Nanobody substitutions against a Strophariaceae crystallin-domain protein

The target is a beta/gamma crystallin 'Greek key' domain-containing protein from Strophariaceae.

Target sequence: MHFTTKFSSLLLAIAASAFPAQAAVVSRHELAELSVVFFDDVSLTGASFSPDSLVQGVCNTLPGTWLDRAESVKVGPGFACTFFEFQGCEGPGTSLSGTVNELPMPSLYDNTESFSCNKQI

Starting nanobody, numbered sequentially: QLQLVESGGGLVQAGGSLRLSCTASGSADGMGWFRQGPGKEREFVAYIIISDGSTYYADSVKGRFTISRDNAKNTLYLQMNSLKSEDTAVYYCAARVFIDRKVRIVWGKGTRVTVSS

The predicted pose of the binder on its target:
Amino acid sequence: MHFTTKFSSLLLAIAASAFPAQAAVVSRHELAELSVVFFDDVSLTGASFSPDSLVQGVCNTLPGTWLDRAESVKVGPGFACTFFEFQGCEGPGTSLSGTVNELPMPSLYDNTESFSCNKQI
Amino acid sequence: QLQLVESGGGLVQAGGSLRLSCTASGSADGMGWFRQGPGKEREFVAYIIISDGSTYYADSVKGRFTISRDNAKNTLYLQMNSLKSEDTAVYYCAARVFIDRKVRIVWGKGTRVTVSS
Repeated sequence: MHFTTKFSSLLLAIAASAFPAQAAVVSRHELAELSVVFFDDVSLTGASFSPDSLVQGVCNTLPGTWLDRAESVKVGPGFACTFFEFQGCEGPGTSLSGTVNELPMPSLYDNTESFSCNKQI
Repeated sequence: QLQLVESGGGLVQAGGSLRLSCTASGSADGMGWFRQGPGKEREFVAYIIISDGSTYYADSVKGRFTISRDNAKNTLYLQMNSLKSEDTAVYYCAARVFIDRKVRIVWGKGTRVTVSS
């Protein structure tokens, strides 16, 4: 009997919509968790903010308390994020991954307003 | 402090053209245009990086608007072609400057563009 999953590739299985326990059999490696953490000081120090419920390819404008504030970021393993100077993923953007101890100047350091993320290939 | 003075706004028929100008009193490392339509939030239109001339446009204006700069006059332009009623807004010049290793955005007072059908 075929096991169906949300991931319609080689060995990927799509969990049935009716039962959460079938979703639990999908390994964490196949559902690598997209995360990004913003810090208001360099080297991942100071206050931090981690957006909830990120979706690949979807633009995220930072909340007002975090606009033009971040100085370092950590992007979760397996992903890269493009960070933009203006809201709505407008203007110049820079793709970064992993631990970024100091956001690039002049574009992103204390000047980041939006971002979007995708799985690295 | 850097000052920005916009000009060139006015009333124009749909399908027409208009050129906005923004004269800067000093140096910036990037300049652009934003606009605010009636009952709307201010939105991005176009931006140019001064050092390398790279340009960026909102999808809604690509192919119709062109941003450019005259270095000798320290003046930013927005050439607006094929204007639509949706382009009716107050257009703001913006400049990116560095002060004490911080990015700041300086805004002009705006120039009104009205597109009639």

All structures and effects on binding described here are computed predictions, not measurements.

Q: The starting binder is our first template, the design to beat. Its Arg96 forms a salt bridge with target Glu85, and its Val103 rests against target Pro106 and Asn111. In which direction do R96F and V103T together push predicted binding?

A: Sharply downward. The variant has no reliable placement on the target. Losing the charge pair may be responsible, but this trial cannot separate the substitutions.

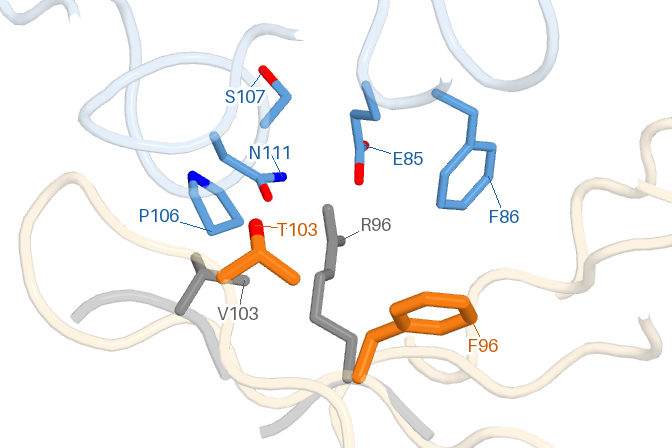
R96F and V103T overlaid on the template's pose near target Glu85, Pro106 and Asn111, with old side chains gray, new ones orange and target residues blue. Each close-up shows one of several predicted models, with close polar atoms joined by dashes; the text goes by what most predictions agree on, which may be fewer bonds.

Q: Should I prioritize R96F with V103S, which puts a smaller polar residue beside target Pro106 and Asn111?

A: No, predicted binding falls steeply, and the pose is again uncertain. Both pairs replace the binder's arginine with a ring that cannot balance the charge of target Glu85.

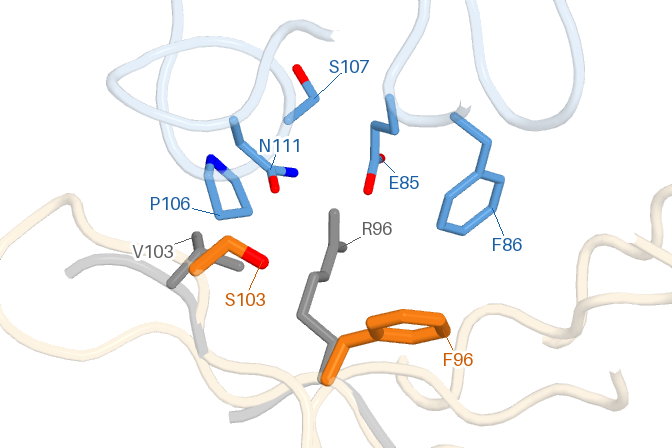
R96F and V103S overlaid on the template's pose near target Glu85, Pro106 and Asn111.

Q: If you tried R96N alone, offering target Glu85 a neutral amide, what would you anticipate?

A: A decline in predicted binding, with no dependable pose. Asparagine can form hydrogen bonds, but probably lacks the reach and charge this site favors.

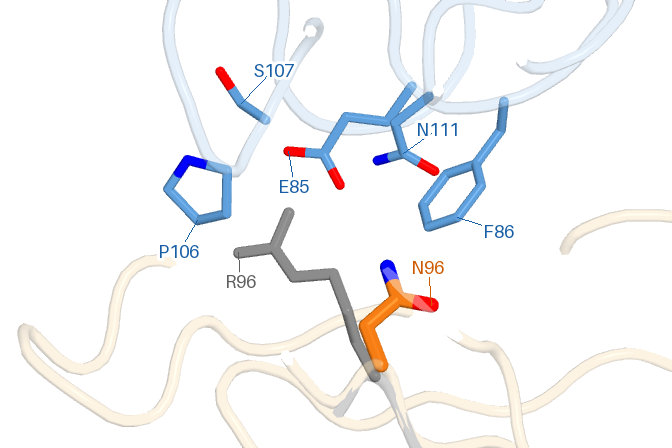
R96N with target Glu85, Phe86 and Pro106.

Q: Binder Ile49 touches target Pro92. What's the likely effect of I49L combined with R96L, opposite target Glu85?

A: Likely a large loss in binding. The new contacts cannot be assigned with confidence. The missing salt bridge is again a suspect, though I49L may contribute.

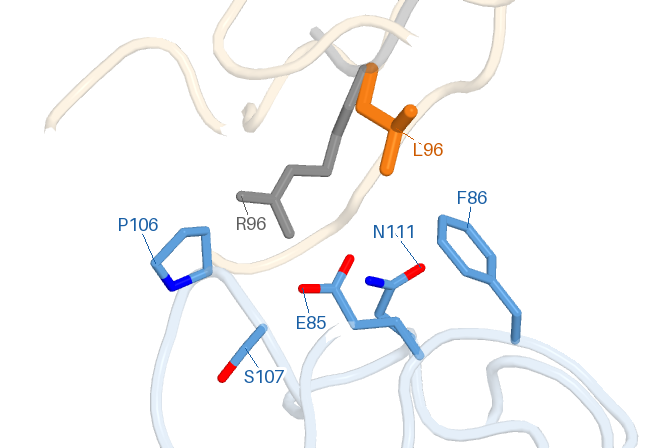
R96L overlaid on the template's pose near target Glu85 and Phe86.

Q: Could you tell me whether R96Y, which offers target Glu85 a ring bearing a hydroxyl, improves predicted affinity?

A: No, predicted affinity drops greatly, and no convincing pose emerges. A hydroxyl on a rigid ring seems a poor replacement for a flexible, positive side chain.

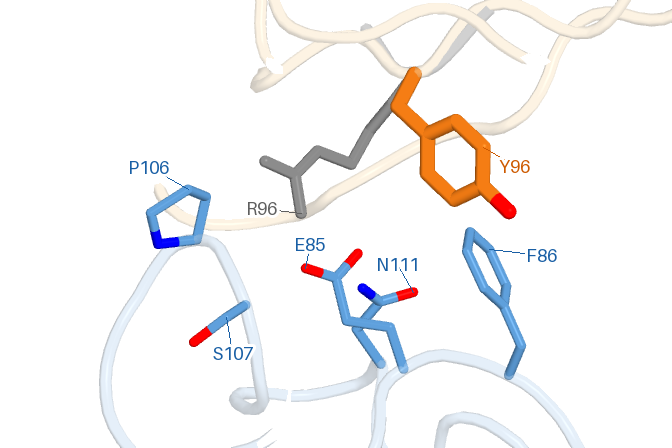
R96Y overlaid on the template's pose near target Glu85 and Phe86.

Q: Binder Arg101 only grazes target Glu102 and Met105. Which way does R101H, together with R96N opposite target Glu85, move predicted binding?

A: Far downward, leaving the pose unresolved. The loss exceeds that of R96N alone, suggesting that binder Arg101 matters despite its faint contacts.

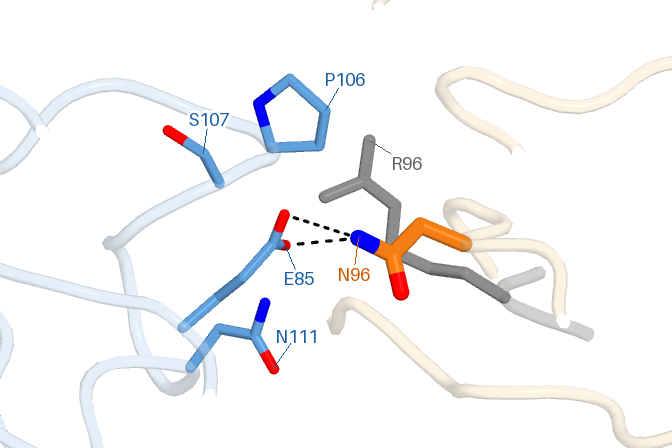
R96N with target Glu85, Pro106 and Asn111.

Q: Should I prioritize V103T alone, changing the valine that lies against target Pro106 and Asn111?

A: Yes, predicted binding rises greatly, and this variant becomes the template. Binder Thr103 still touches target Asn111 and donates a hydrogen bond to the backbone of target Pro106. Threonine probably helps by adding a hydroxyl within a valine-like shape, which points to R96F as the problem in the first trial.

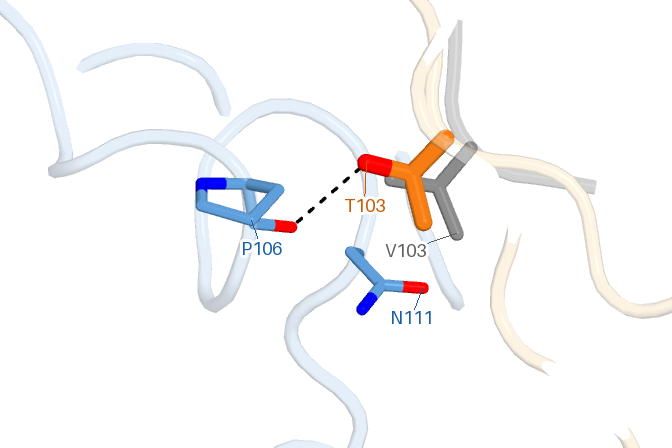
V103T with target Pro106 and Asn111.

Q: Binder Tyr56 lies against target Gly91 and Pro92. What would you anticipate from Y56T?

A: A steep decline in predicted binding, without a trustworthy pose. Aromatic rings fit well against glycine and proline, and threonine is probably too small to cover them.

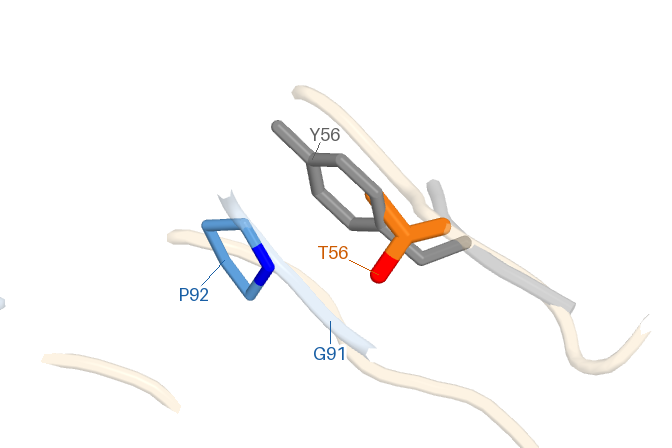
Y56T with target Gly91 and Pro92.

Q: Binder Phe98 contacts target Met105 and Pro106. What's the likely effect of F98Y?

A: Likely a loss in binding. Tyrosine touches the same residues, so the contacts do not explain the result. Its hydroxyl may be unwelcome beside this nonpolar patch.

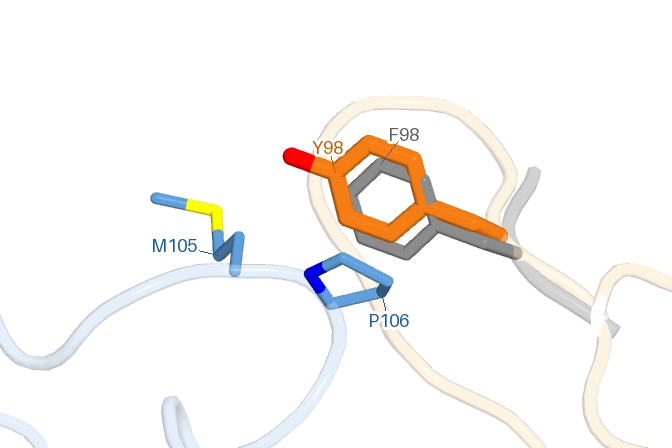
F98Y with target Met105 and Pro106.

Q: Binder Ile105 has no consistent contact with the target. Does I105K improve predicted affinity?

A: Yes, predicted affinity improves, and I105K joins the template. The lysine lies along target Phe86, hydrogen-bonds to target Asn111 and forms a salt bridge with target Glu113. Binder Tyr47 also gains a hydrogen bond to target Glu85. A long chain with a positive tip appears to engage partners that isoleucine cannot.

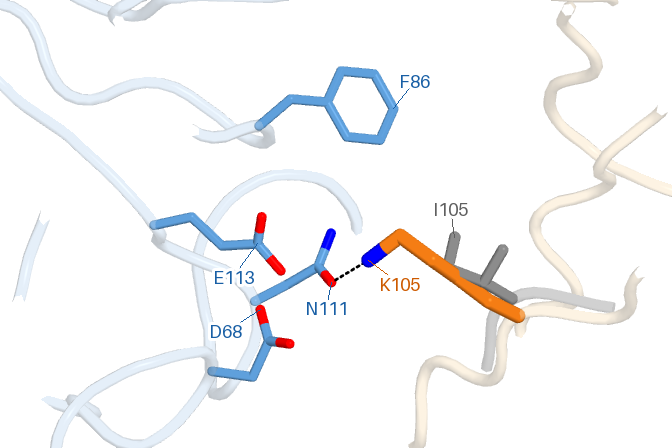
I105K with target Asp68, Phe86, Asn111 and Glu113.

Q: Binder Arg101 now pairs with target Glu102 and touches target Met105, while binder Lys105 meets target Phe86, Asn111 and Glu113. In which direction do R101W and K105E push predicted binding?

A: Strongly downward, and the pose shifts. The tryptophan touches target Met105 and Tyr109, while the glutamate only brushes target Phe86. Binder Arg96 gains contacts with target Phe86, Asn111 and Glu113, but target Glu85 loses its packing against that arginine and its hydrogen bond from binder Tyr47. Removing two positive charges and adding a negative one probably suits this acidic surface poorly.

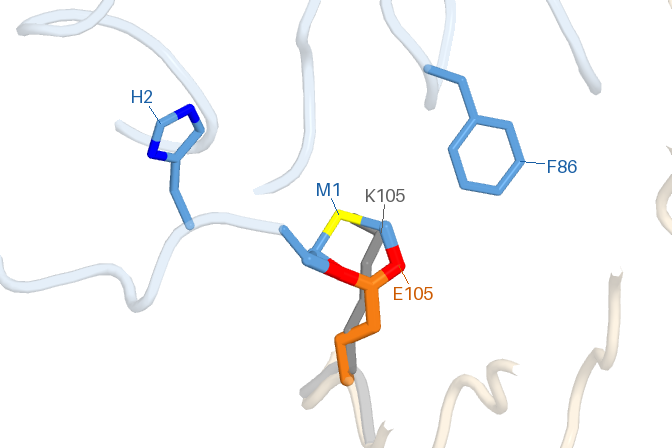
K105E with target Met1, His2 and Phe86, the old binder overlaid on the new pose.

Q: Should I prioritize K105Q, offering target Phe86, Asn111 and Glu113 a fairly long, neutral side chain?

A: No, predicted binding falls sharply. The glutamine hardly reaches target Phe86 and keeps neither of lysine's polar bonds, the likely cause of the loss. Binder Asp29 picks up target Pro106, and binder Arg96 trades its packing against target Glu85 for a bond to that residue's backbone and contact with target Phe86, but these do not compensate.

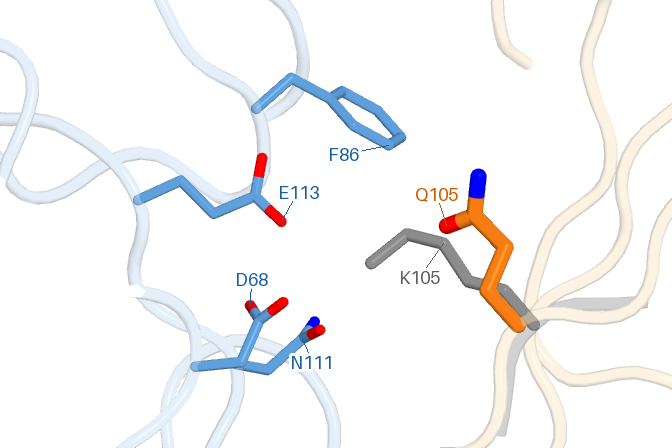
K105Q with target Phe86, Asn111 and Glu113.

Q: Binder Arg96 both leans against target Glu85 and pairs with its charge. If you tried R96L alone on this template, what would you expect?

A: A decline in predicted binding. Leucine only skims target Glu85 and Asn111, and binder Tyr47 loses its hydrogen bond to that glutamate. Arginine may help position the glutamate as well as balance its charge.

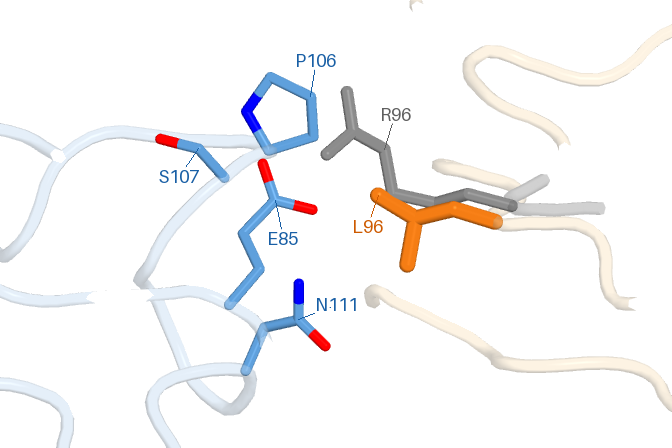
R96L with target Glu85, Pro106 and Asn111.

Q: Binder Gly30 makes no lasting target contact, while binder Thr103 bonds to the backbone of target Pro106 and touches target Asn111. What's the likely effect of G30A with T103V?

A: Likely a gain in binding, and both enter the template. The restored valine touches both target residues without the hydrogen bond, and the alanine finds no steady partner. Binder Tyr47 now also presses against target Glu85, while binder Ile49 leaves target Pro92 and binder Lys105 leaves target Phe86. These contacts do not explain the gain. Alanine might stiffen its loop, but neither substitution can be credited alone.

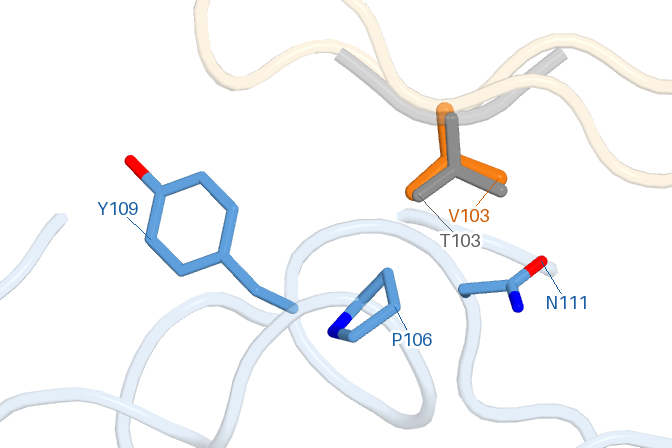
T103V with target Pro106, Tyr109 and Asn111.

Q: Binder Val103 sits against target Pro106 and Asn111, and binder Lys105 hydrogen-bonds to that asparagine. Can you tell me whether V103T with K105S improves predicted affinity?

A: No, predicted affinity drops greatly. Threonine regains its backbone bond, but serine makes no stable contact. Binder Arg96 shifts its packing from target Glu85 and Pro106 to target Phe86, and bonds to target Asn111. Given the K105Q result, losing lysine is the likelier cause.

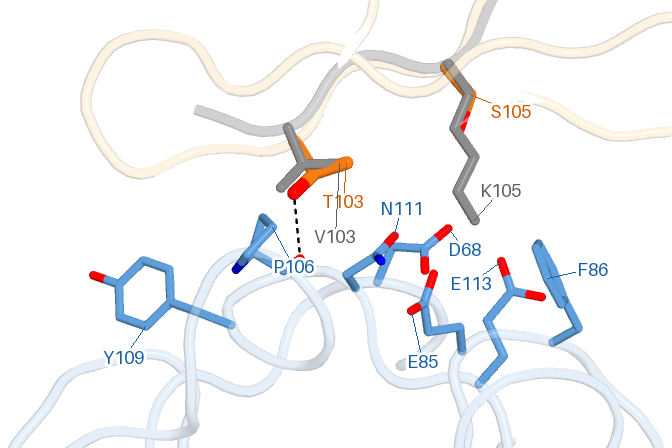
V103T and K105S with target Phe86, Pro106, Asn111 and Glu113.

Q: At those same binder positions, by target Pro106 and Asn111, which way do V103W and K105L push predicted binding?

A: Nowhere much, so the template stays. The tryptophan covers target Met105 and Pro106 and makes a backbone hydrogen bond with target Asn111, while the leucine meets target Phe86. Binder Phe98 loses target Met105 and Pro106, and binder Phe44 loses target Gly91. The new packing may roughly offset what is given up.

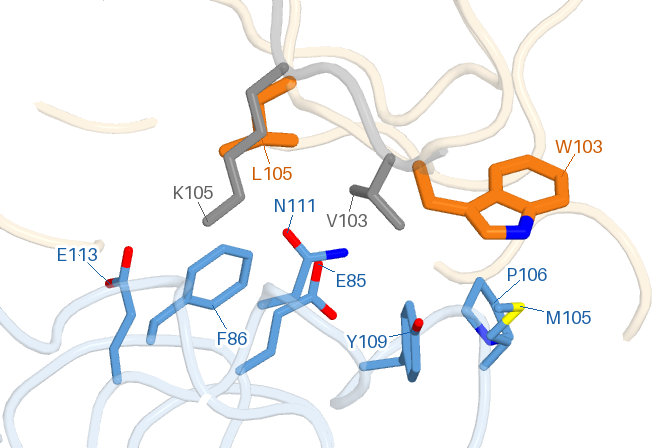
V103W and K105L with target Phe86, Met105, Pro106 and Asn111.

Q: Binder Arg96 pairs with target Glu85 and touches target Pro106, while binder Arg101 pairs with target Glu102 and touches target Met105. Should I prioritize R96H with R101H?

A: No, predicted binding falls steeply, and the binder cannot be placed reliably. Histidine is shorter and mostly uncharged at neutral pH, so it probably sustains neither salt bridge.

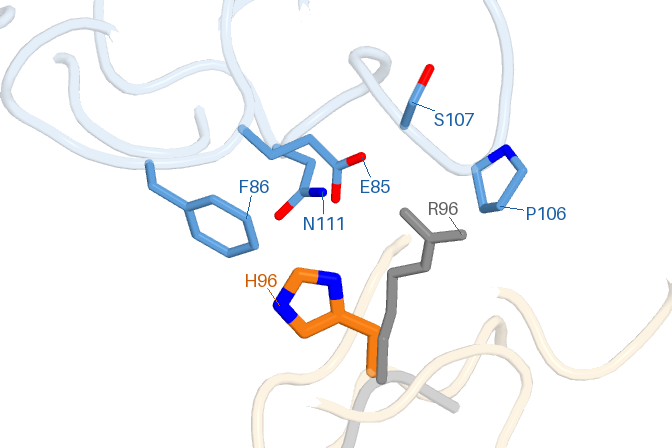
R96H with target Glu85, Phe86 and Pro106.

Q: What would you anticipate from K105S alone, replacing the lysine that bonds to target Asn111?

A: A large decline in predicted binding. Serine holds no target contact, presumably because it is too short. Binder Arg96 rearranges as it does with V103T and K105S together, and binder Phe98 loses target Met105. K105S is therefore enough to account for that pair's loss.

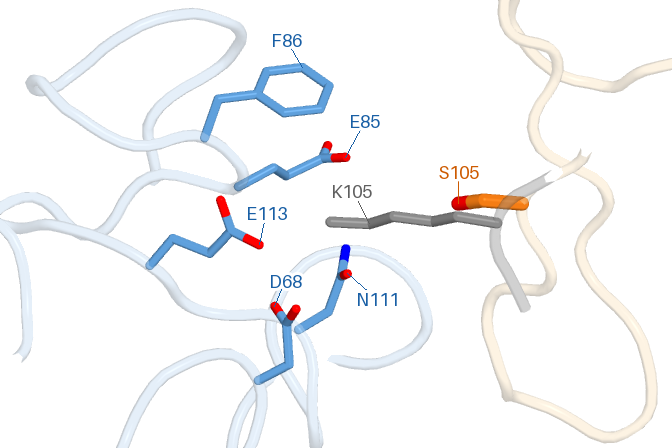
K105S with target Phe86, Asn111 and Glu113.

Q: What's the likely effect of R101N, replacing the arginine that engages target Glu102 and Met105?

A: Likely a loss in binding. Asparagine keeps neither contact, which suggests that length and positive charge matter here too.

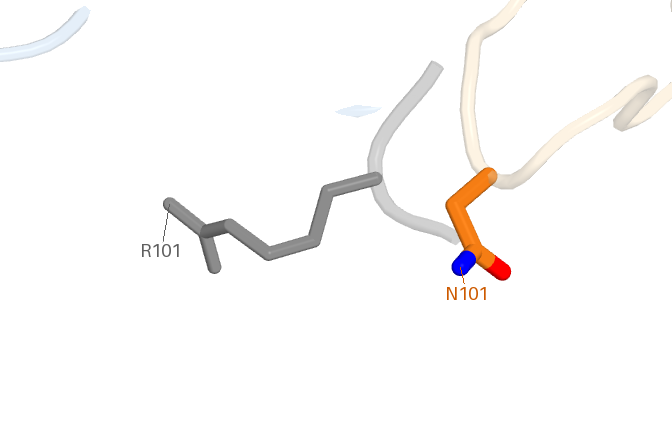
R101N with the old binder overlaid on the new pose and no target residue close enough to draw.

The best design overall is the template formed by G30A with T103V. It differs from the start only by G30A and I105K, and is predicted to bind far better, with a confidently modelled interface.

Final sequence: QLQLVESGGGLVQAGGSLRLSCTASGSADAMGWFRQGPGKEREFVAYIIISDGSTYYADSVKGRFTISRDNAKNTLYLQMNSLKSEDTAVYYCAARVFIDRKVRKVWGKGTRVTVSS

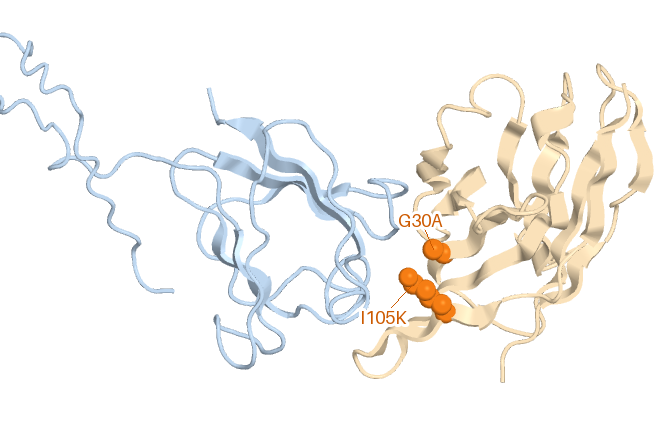
The whole final complex, with the target pale blue, the binder pale orange and the G30A and I105K side chains as orange spheres.

The predictions favor long, positive side chains facing this acidic site: binder Arg96 at target Glu85, binder Arg101 at target Glu102, and binder Lys105 at target Asn111. They also favor keeping aromatic rings against the target's loops. Binder Phe34, Phe44 and Tyr47, none of them varied here, surround target Phe86. Binder Tyr56 covers target Gly91 and Pro92, and binder Phe98 covers target Met105 and Pro106.

Binder position 103 suits a small, branched residue against target Pro106, with threonine favored in the starting design and valine doing well alongside binder Ala30 and Lys105. The predictions argue against replacing either arginine, shrinking binder Tyr56 or adding a hydroxyl to binder Phe98. At binder position 105 they disfavor glutamine, serine and probably glutamate, while leucine, tried only with V103W, merely breaks even.